# An antibody Fv against a 2-oxoacid:acceptor oxidoreductase

The starting design is an antibody Fv that rests loops from both VH and VL on two helices and the neighbouring loops of its target. That target is a 2-oxoacid:acceptor oxidoreductase, possibly a single domain of it, from unclassified Syntrophobacterales.

Target: MGGNRGEILINEQFCKGCGFCVEFCPKDCLIIGNKLNTEGYQLPNFINEENCTACTICGRMCPESAIEVYKYISS

Starting design: VH: EVKLVESGGGLVQPGGSLTLSCATSGFTISNSFMYWVRQTPEKRLEWVAYIIGGGSYIYYSDAVKGRFTISRDNAKNTLFLQMSRLKSEDTAVYYCARFKIREGFYWGQGTSVTVSS VL: DVVMTQTPLSLPVSLGDQASISCRSSQSLLLGGYYNVLHWYLQKPGQSPKLLIYKASNRASGVPDRFSGSGSGTDFTLKISRVEAEDLGVYFCSQMVGPASVTFGGGTKLEIK

Predicted starting complex, target first:
Amino acid sequence: MGGNRGEILINEQFCKGCGFCVEFCPKDCLIIGNKLNTEGYQLPNFINEENCTACTICGRMCPESAIEVYKYISS
Amino acid sequence: EVKLVESGGGLVQPGGSLTLSCATSGFTISNSFMYWVRQTPEKRLEWVAYIIGGGSYIYYSDAVKGRFTISRDNAKNTLFLQMSRLKSEDTAVYYCARFKIREGFYWGQGTSVTVSS
Amino acid sequence: DVVMTQTPLSLPVSLGDQASISCRSSQSLLLGGYYNVLHWYLQKPGQSPKLLIYKASNRASGVPDRFSGSGSGTDFTLKISRVEAEDLGVYFCSQMVGPASVTFGGGTKLEIK
Repeated sequence: MGGNRGEILINEQFCKGCGFCVEFCPKDCLIIGNKLNTEGYQLPNFINEENCTACTICGRMCPESAIEVYKYISS
Repeated sequence: EVKLVESGGGLVQPGGSLTLSCATSGFTISNSFMYWVRQTPEKRLEWVAYIIGGGSYIYYSDAVKGRFTISRDNAKNTLFLQMSRLKSEDTAVYYCARFKIREGFYWGQGTSVTVSS
Repeated sequence: DVVMTQTPLSLPVSLGDQASISCRSSQSLLLGGYYNVLHWYLQKPGQSPKLLIYKASNRASGVPDRFSGSGSGTDFTLKISRVEAEDLGVYFCSQMVGPASVTFGGGTKLEIK
């Protein structure tokens, strides 16, 4: 199943743990994780990776621009 | 069950100060999107301020920026709104509210603030 | 700044009537092609607002199925198929397309004529 599959990269140094990406993801691809960044903020985890459709909501909702969204292209 | 109870409202003169409190239970305030929303005497709803995450994200509406301060005490599950330099336009019922995308705002019962000479 | 325009301001009805309330936004509320960040609330007399519909069309827990929400993008409608006395009050729509702002419609008072 190709075409709409995606993934994200979280830049841990920019993230300040607001949780908007977790709350707004329509495919439940993010959770509040246990890992802290160097500033002590609780980072999100990217999970259920097969469900990601590269919709970009998490990146658009992130006030720190800490999330990059990549769309896979297949034939 | 989620509960939000506002207090600290009252009558105050223009230029005065007042601090509102919101006692919460049934959820973890430090992980929540917490808002103050007010309802004017004309029944219009206006967002006032919000705080989210570990407290790193604090925003104010233009109407209150520079005069109001939102804060919280995570250990006591309490949200605050410190209001200063109050104007007649600040007269409203002030609601403490939690936002979740699948539930919208969950509202407390409100506390009334009247700014009048 | 997303402006929410709600019509009508007052909606007199008889019990048992169908009621329809419109909410329009100055910008699309459809995020990522997946959902509209548009919620409906009812404020009964003397009470705080309570959620009726989330994400344009989903009934909140405990909300009777005579309430339905529809629309996408900029035009949204709340319908009540058979108005009951407990439905009287002021209805508000709201949007949150970004984390830094929330705006509400001006309200629609549903009242007995």

Numbering is sequential along each chain, and residues without VH or VL belong to the target. VH covers Phe20 and Glu23, VL reaches Pro26 and Thr53, and both meet at Phe24. All structures and binding effects here are computed, not measured. Each mutant is compared with the parent, the best design so far.

## The VL loops and their VH neighbours

What follows from changing VL glycine 98 to phenylalanine and VL proline 99 to methionine? The glycine grazes Met61, and the proline lies against Phe20.

Result: The modelled interface holds level, and the parent stays. VL Phe98 finds no steady partner, while VL Met99 moves to Pro63, perhaps trading one nonpolar contact for another.

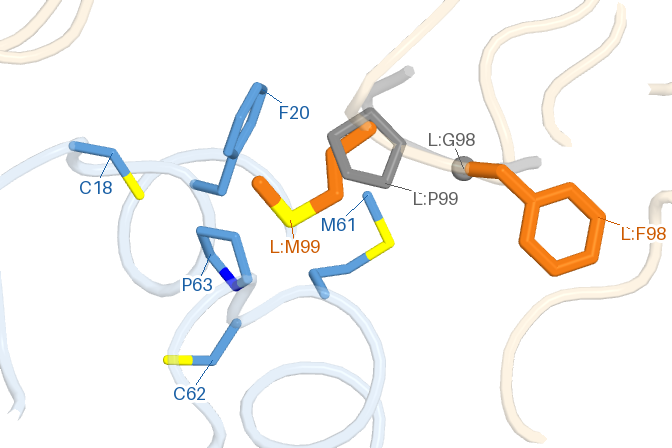
VL glycine 98 to phenylalanine and proline 99 to methionine near Phe20, Met61 and Pro63, with old side chains gray, new ones orange and the target blue. Dashes in these pictures mark polar contacts in a single prediction; only those that persist from model to model count as bonds in the text.

What about VH tyrosine 50 to leucine, VH tyrosine 59 to methionine and VL tyrosine 35 to arginine? The first brushes Phe20 and the second has no steady contact. VL Tyr35 packs against Phe24 and Pro26 and hydrogen-bonds to the Phe24 backbone.

Result: The modelled interface deteriorates. No reliable pose emerges, and the three changes cannot be separated.

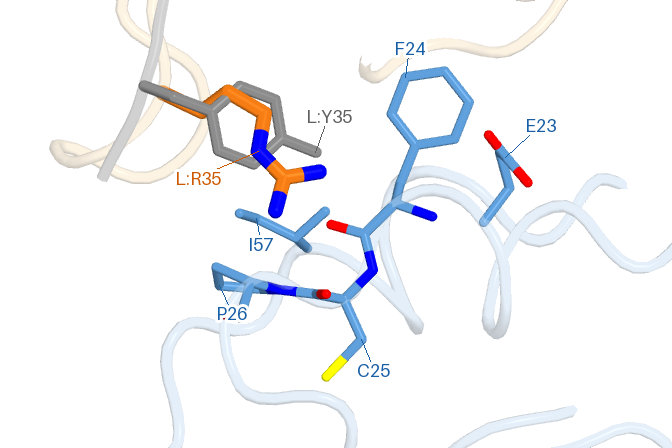
VL tyrosine 35 to arginine, overlaid near Phe24 and Pro26.

Suppose that same ring alone is replaced, VL tyrosine 35 to lysine?

Result: Again the modelled interface deteriorates, leaving the pose uncertain. A flexible, charged chain probably suits the nonpolar Phe24 and Pro26 poorly.

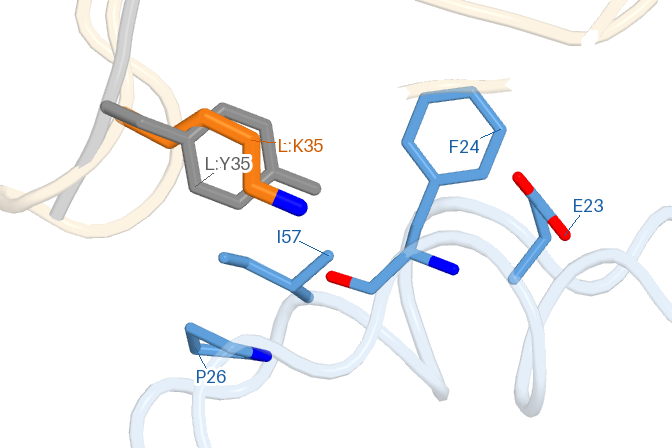
VL tyrosine 35 to lysine, overlaid near Phe24 and Pro26.

How do VH isoleucine 101 to threonine, VL leucine 31 to phenylalanine and VL glycine 32 to alanine fare? The isoleucine contacts Glu23 and Phe24, its backbone bonding to Glu23. The leucine touches Phe24, Ile57 and Met61, and the glycine skims Cys55 and Ile57.

Result: Little changes in the modelled interface, so the parent remains. VH Thr101 adds a hydrogen bond to Glu23 and VL Ala32 meets Ile57, but VL Phe31 misses Met61 and VL Tyr35 loses its bond. Gains and losses may cancel.

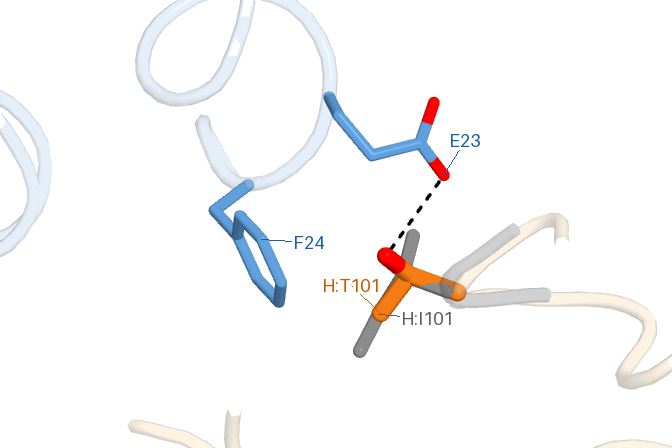
VH isoleucine 101 to threonine beside Glu23 and Phe24.

What happens with VH phenylalanine 33 to proline, VL tyrosine 34 to glycine and VL proline 99 to glycine? The phenylalanine covers Gly19, Phe20 and Glu23, and the proline touches Phe20. The tyrosine lies against Pro26, Lys27, Thr53 and Cys55, hydrogen-bonding to Thr53.

Result: The modelled interface deteriorates, with no dependable pose. Removing two aromatic rings plausibly costs too much packing.

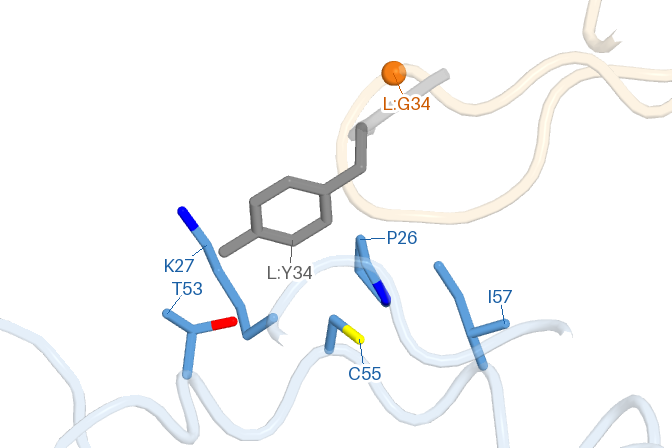
VL tyrosine 34 to glycine near Pro26, Lys27, Thr53 and Cys55.

## The rim near Tyr41 and the patch around Phe24

What does VH glycine 55 to glutamine do? The glycine has no steady partner.

Result: The modelled interface improves greatly, and this mutant becomes the parent. VH Gln55 packs against Tyr41, apparently reaching surface that glycine cannot. Across the interface, VL Val37 and VL Met96 join Phe24, VL Leu31 gains Arg60, and VL Pro99 leaves Phe20.

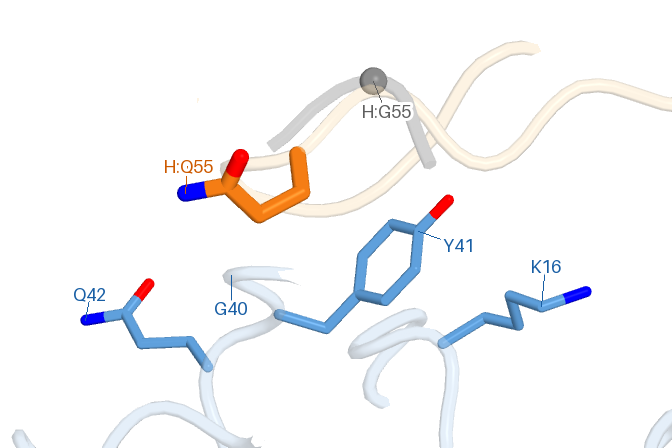
VH glycine 55 to glutamine, overlaid near Tyr41 and Gln42.

In this setting, what of VL tyrosine 34 to glycine with VL proline 99 to alanine? The tyrosine now also touches Ile57, and the proline sits on Met61, Cys62 and Pro63.

Result: A large deterioration of the modelled interface follows, without a trustworthy pose. The missing tyrosine ring is a likely cause, though the proline may matter too.

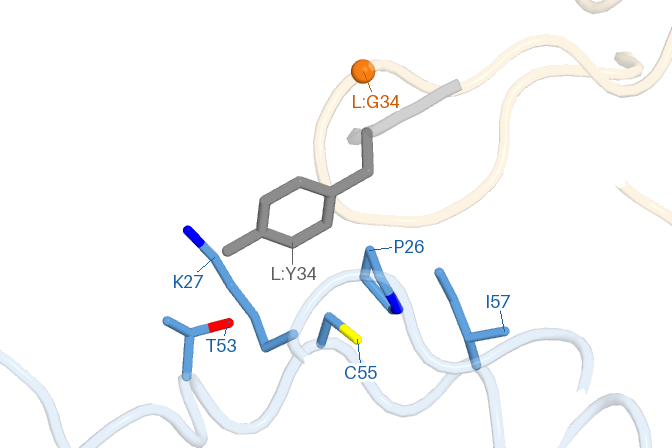
VL tyrosine 34 to glycine, overlaid near Pro26, Thr53 and Ile57.

And VL tyrosine 35 to tryptophan with VL valine 97 to tyrosine? The tyrosine still holds Phe24 and Pro26, and the valine's backbone hydrogen-bonds to Arg60.

Result: The modelled interface deteriorates. VL Trp35 keeps only Pro26, and VL Tyr97 loses the Arg60 bond. A new salt bridge from VH Arg102 to Asp28 seems not to repay the looser grip on Phe24.

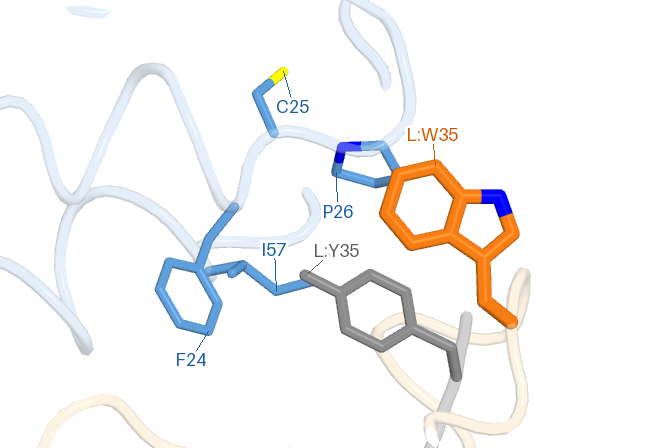
VL tyrosine 35 to tryptophan beside Phe24 and Pro26.

## The VH loops along the Phe20 helix

What comes of VH phenylalanine 99 to glutamine? Its ring rests on Phe24.

Result: The modelled interface deteriorates sharply, and no pose is convincing. A polar amide probably cannot replace ring-to-ring packing.

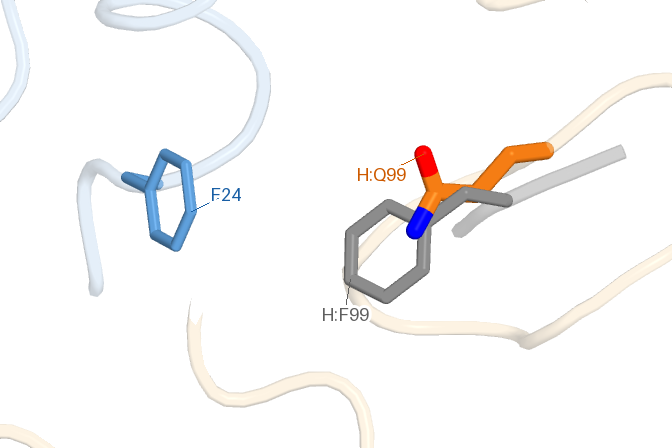
VH phenylalanine 99 to glutamine beside Phe24.

How about VH phenylalanine 33 to threonine, where the ring spans Gly19, Phe20 and Glu23?

Result: Here the modelled interface deteriorates severely, with no settled pose. Glycine leaves room for a flat ring to lie close, and threonine is presumably too short to fill it.

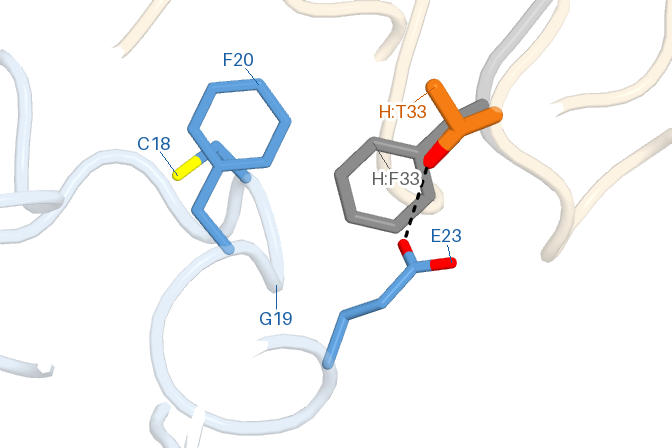
VH phenylalanine 33 to threonine near Gly19, Phe20 and Glu23.

What if we combine VH isoleucine 101 to valine, VL leucine 31 to tyrosine and VL proline 99 to asparagine? The isoleucine touches Glu23 and Phe24; the leucine, Phe24, Ile57 and Arg60; the proline, Met61 through Pro63.

Result: The modelled interface deteriorates greatly, despite a new salt bridge from VH Lys100 to Glu23. VH Val101 keeps its contacts, but VL Tyr31 reaches only Met61 and VL Asn99 nothing steadily, suggesting the cost lies in VL.

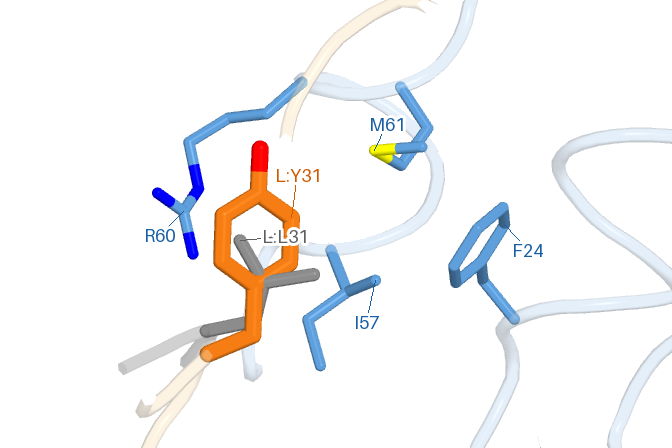
VL leucine 31 to tyrosine near Phe24, Ile57, Arg60 and Met61.

Where do VH tyrosine 59 to methionine and VH isoleucine 101 to leucine lead? The tyrosine has no steady contact, while the isoleucine sits on Glu23 and Phe24.

Result: The modelled interface improves, and both changes enter the parent. Neither position gains a partner, and VL Tyr34 loses Ile57, so the contacts do not explain the improvement.

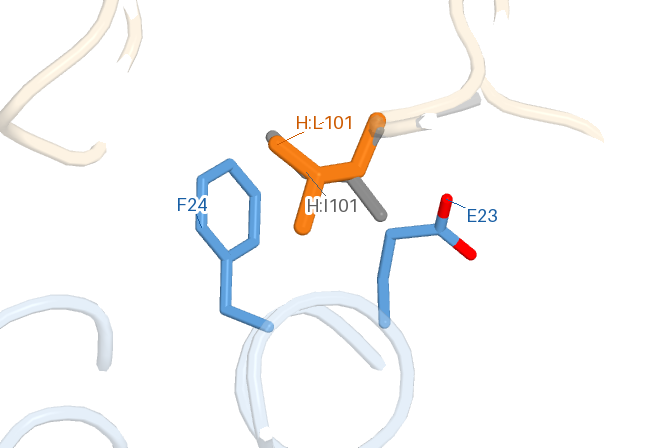
VH isoleucine 101 to leucine beside Glu23 and Phe24.

What does VH tyrosine 57 to arginine bring? The tyrosine packs against Lys16, Cys18, Pro63 and Glu64, hydrogen-bonding to Glu64.

Result: It brings a steep deterioration of the modelled interface. VH Arg57 touches only Pro63 and forms no salt bridge with Glu64. This site appears to need the ring and hydroxyl more than a charge.

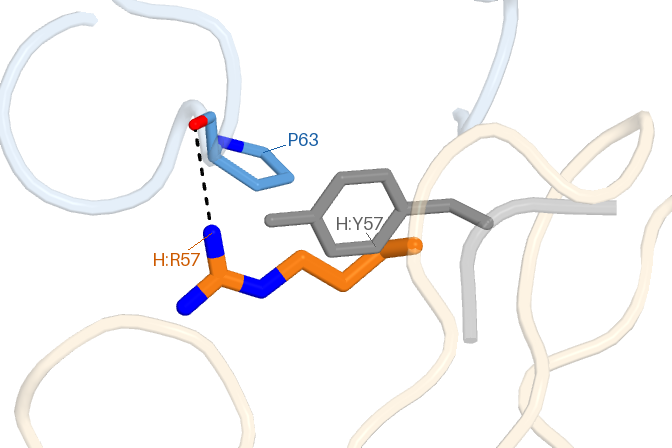
VH tyrosine 57 to arginine, overlaid beside Pro63.

What about VH leucine 101 to phenylalanine with VL valine 97 to leucine? The leucine contacts Glu23 and Phe24, and the valine's backbone bonds to Arg60.

Result: The modelled interface deteriorates heavily. VH Phe101 keeps its partners, but the Arg60 bond disappears, and VL Tyr35 and VL Val37 let go of Phe24. The added bulk may crowd them out.

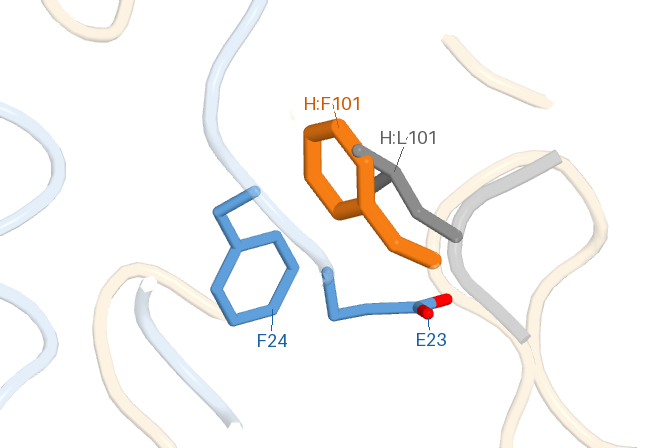
VH leucine 101 to phenylalanine beside Glu23 and Phe24.

## Where VH and VL meet the target together

How do VH tyrosine 50 to methionine, VH isoleucine 52 to alanine and VL alanine 100 to serine behave? The tyrosine now packs against Phe20, the isoleucine against Cys18 and Phe20, and the alanine has no steady partner.

Result: The modelled interface improves, and all three pass into the parent. VH Met50 keeps Phe20, VH Ala52 only grazes Cys18, and VL Ser100 stays clear. VH Met59 now reaches Pro63. Less bulk may let the loop settle, though no single change can be credited.

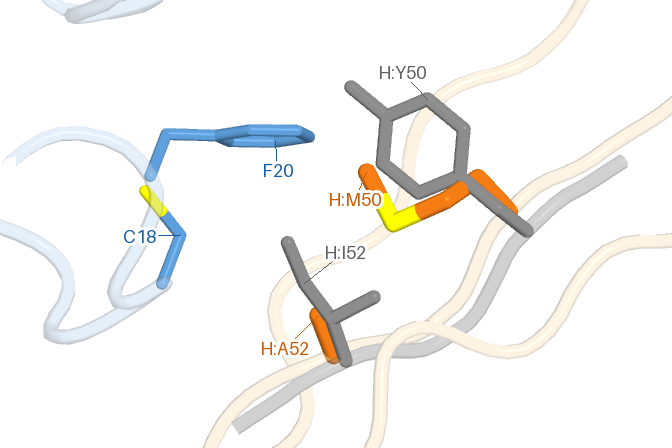
VH tyrosine 50 to methionine and isoleucine 52 to alanine near Cys18 and Phe20.

What follows VH tyrosine 35 to glutamine with VL valine 37 to leucine? The tyrosine brushes Phe20, and the valine packs against Phe24.

Result: The modelled interface deteriorates. VH Gln35 has no steady contact, VL Leu37 hardly reaches Phe24, and VL Leu31 slips off it. The fit around that ring seems disturbed.

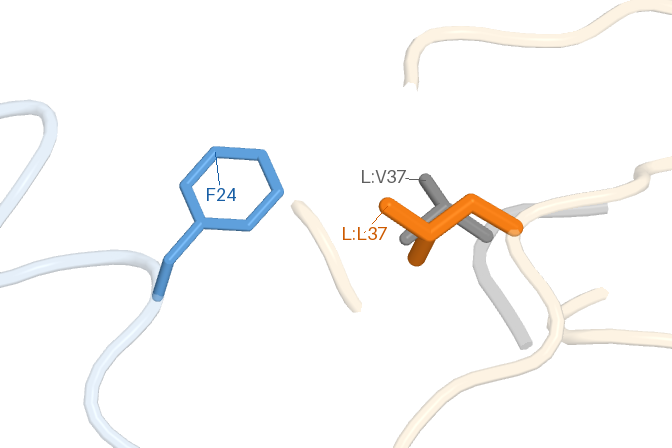
VL valine 37 to leucine beside Phe24.

Suppose we make VH leucine 101 to phenylalanine, VL tyrosine 35 to phenylalanine and VL glycine 98 to glutamine? The leucine lies on Glu23 and Phe24, and the glycine skims Met61. The tyrosine touches Phe24, Pro26 and Ile57 and bonds to the Phe24 backbone.

Result: The modelled interface deteriorates. VH Phe101 and VL Gln98 contact what their predecessors did, but VL Phe35 and VL Val37 lose Phe24. The missing hydroxyl, crowding by VH Phe101, or both could be responsible.

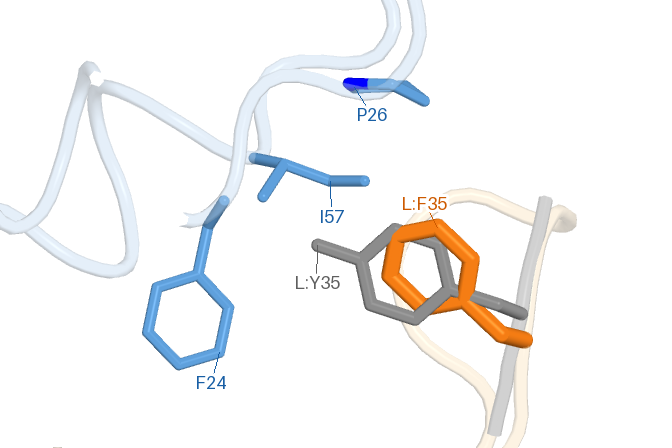
VL tyrosine 35 to phenylalanine near Phe24, Pro26 and Ile57.

What of VH glycine 53 to lysine, VL tyrosine 34 to phenylalanine and VL valine 97 to isoleucine? The glycine grazes Gly17 and Cys18, and the valine now just brushes Met61. The tyrosine contacts Pro26, Lys27 and Cys55 and bonds to Thr53.

Result: The modelled interface deteriorates greatly. VH Lys53 forms a salt bridge with Glu23, and VL Ile97 still skims Met61. However, VL Phe34 loses Thr53 and VH Gln55 loses a hydrogen bond to the Gln42 backbone, losses that probably outweigh the bridge.

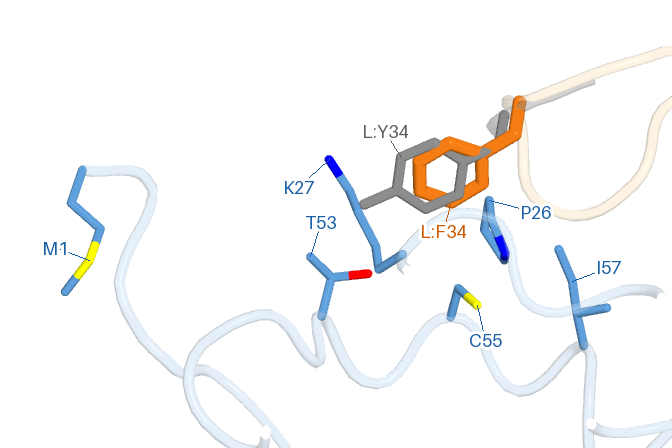
VL tyrosine 34 to phenylalanine near Pro26, Lys27, Thr53 and Cys55.

## What the target wants

The best design carries VH Met50, Ala52, Gln55, Met59 and Leu101, plus VL Ser100. Its modelled interface is confidently placed and greatly improved over the start.

Final design: VH: EVKLVESGGGLVQPGGSLTLSCATSGFTISNSFMYWVRQTPEKRLEWVAMIAGGQSYIMYSDAVKGRFTISRDNAKNTLFLQMSRLKSEDTAVYYCARFKLREGFYWGQGTSVTVSS VL: DVVMTQTPLSLPVSLGDQASISCRSSQSLLLGGYYNVLHWYLQKPGQSPKLLIYKASNRASGVPDRFSGSGSGTDFTLKISRVEAEDLGVYFCSQMVGPSSVTFGGGTKLEIK

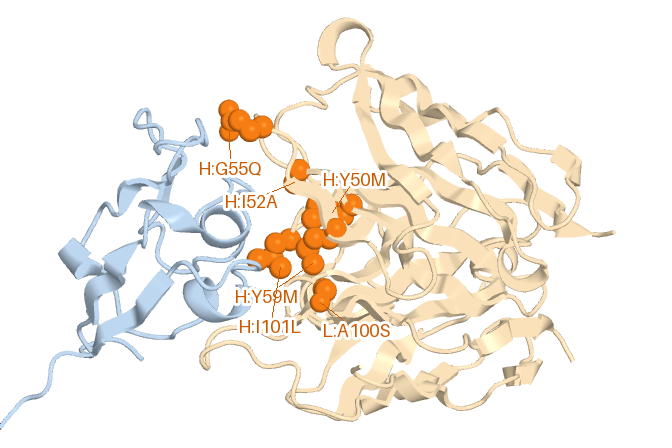
The final complex, target pale blue and binder pale orange, with changed side chains as orange spheres.

The predictions favor a snug, largely nonpolar enclosure of Phe24, built from aromatic VH Phe99, moderately sized VH Leu101, and VL Leu31, Tyr35, Val37 and Met96. They favor a ring at VH 33 over Gly19 and Phe20, with VH Met50 alongside, and nonpolar VL Pro99 and VH Met59 near Pro63.

Tyrosines that both pack and hydrogen-bond are preferred at VH 57, VL 34 and VL 35, bonding to Glu64, Thr53 and the Phe24 backbone respectively. Glutamine at VH 55, reaching Tyr41 and Gln42, gives the clearest predicted gain from a single change.

The models argue against replacing these rings with small, polar or charged side chains, adding bulk around Phe24, or giving up packing and hydrogen bonds for a salt bridge.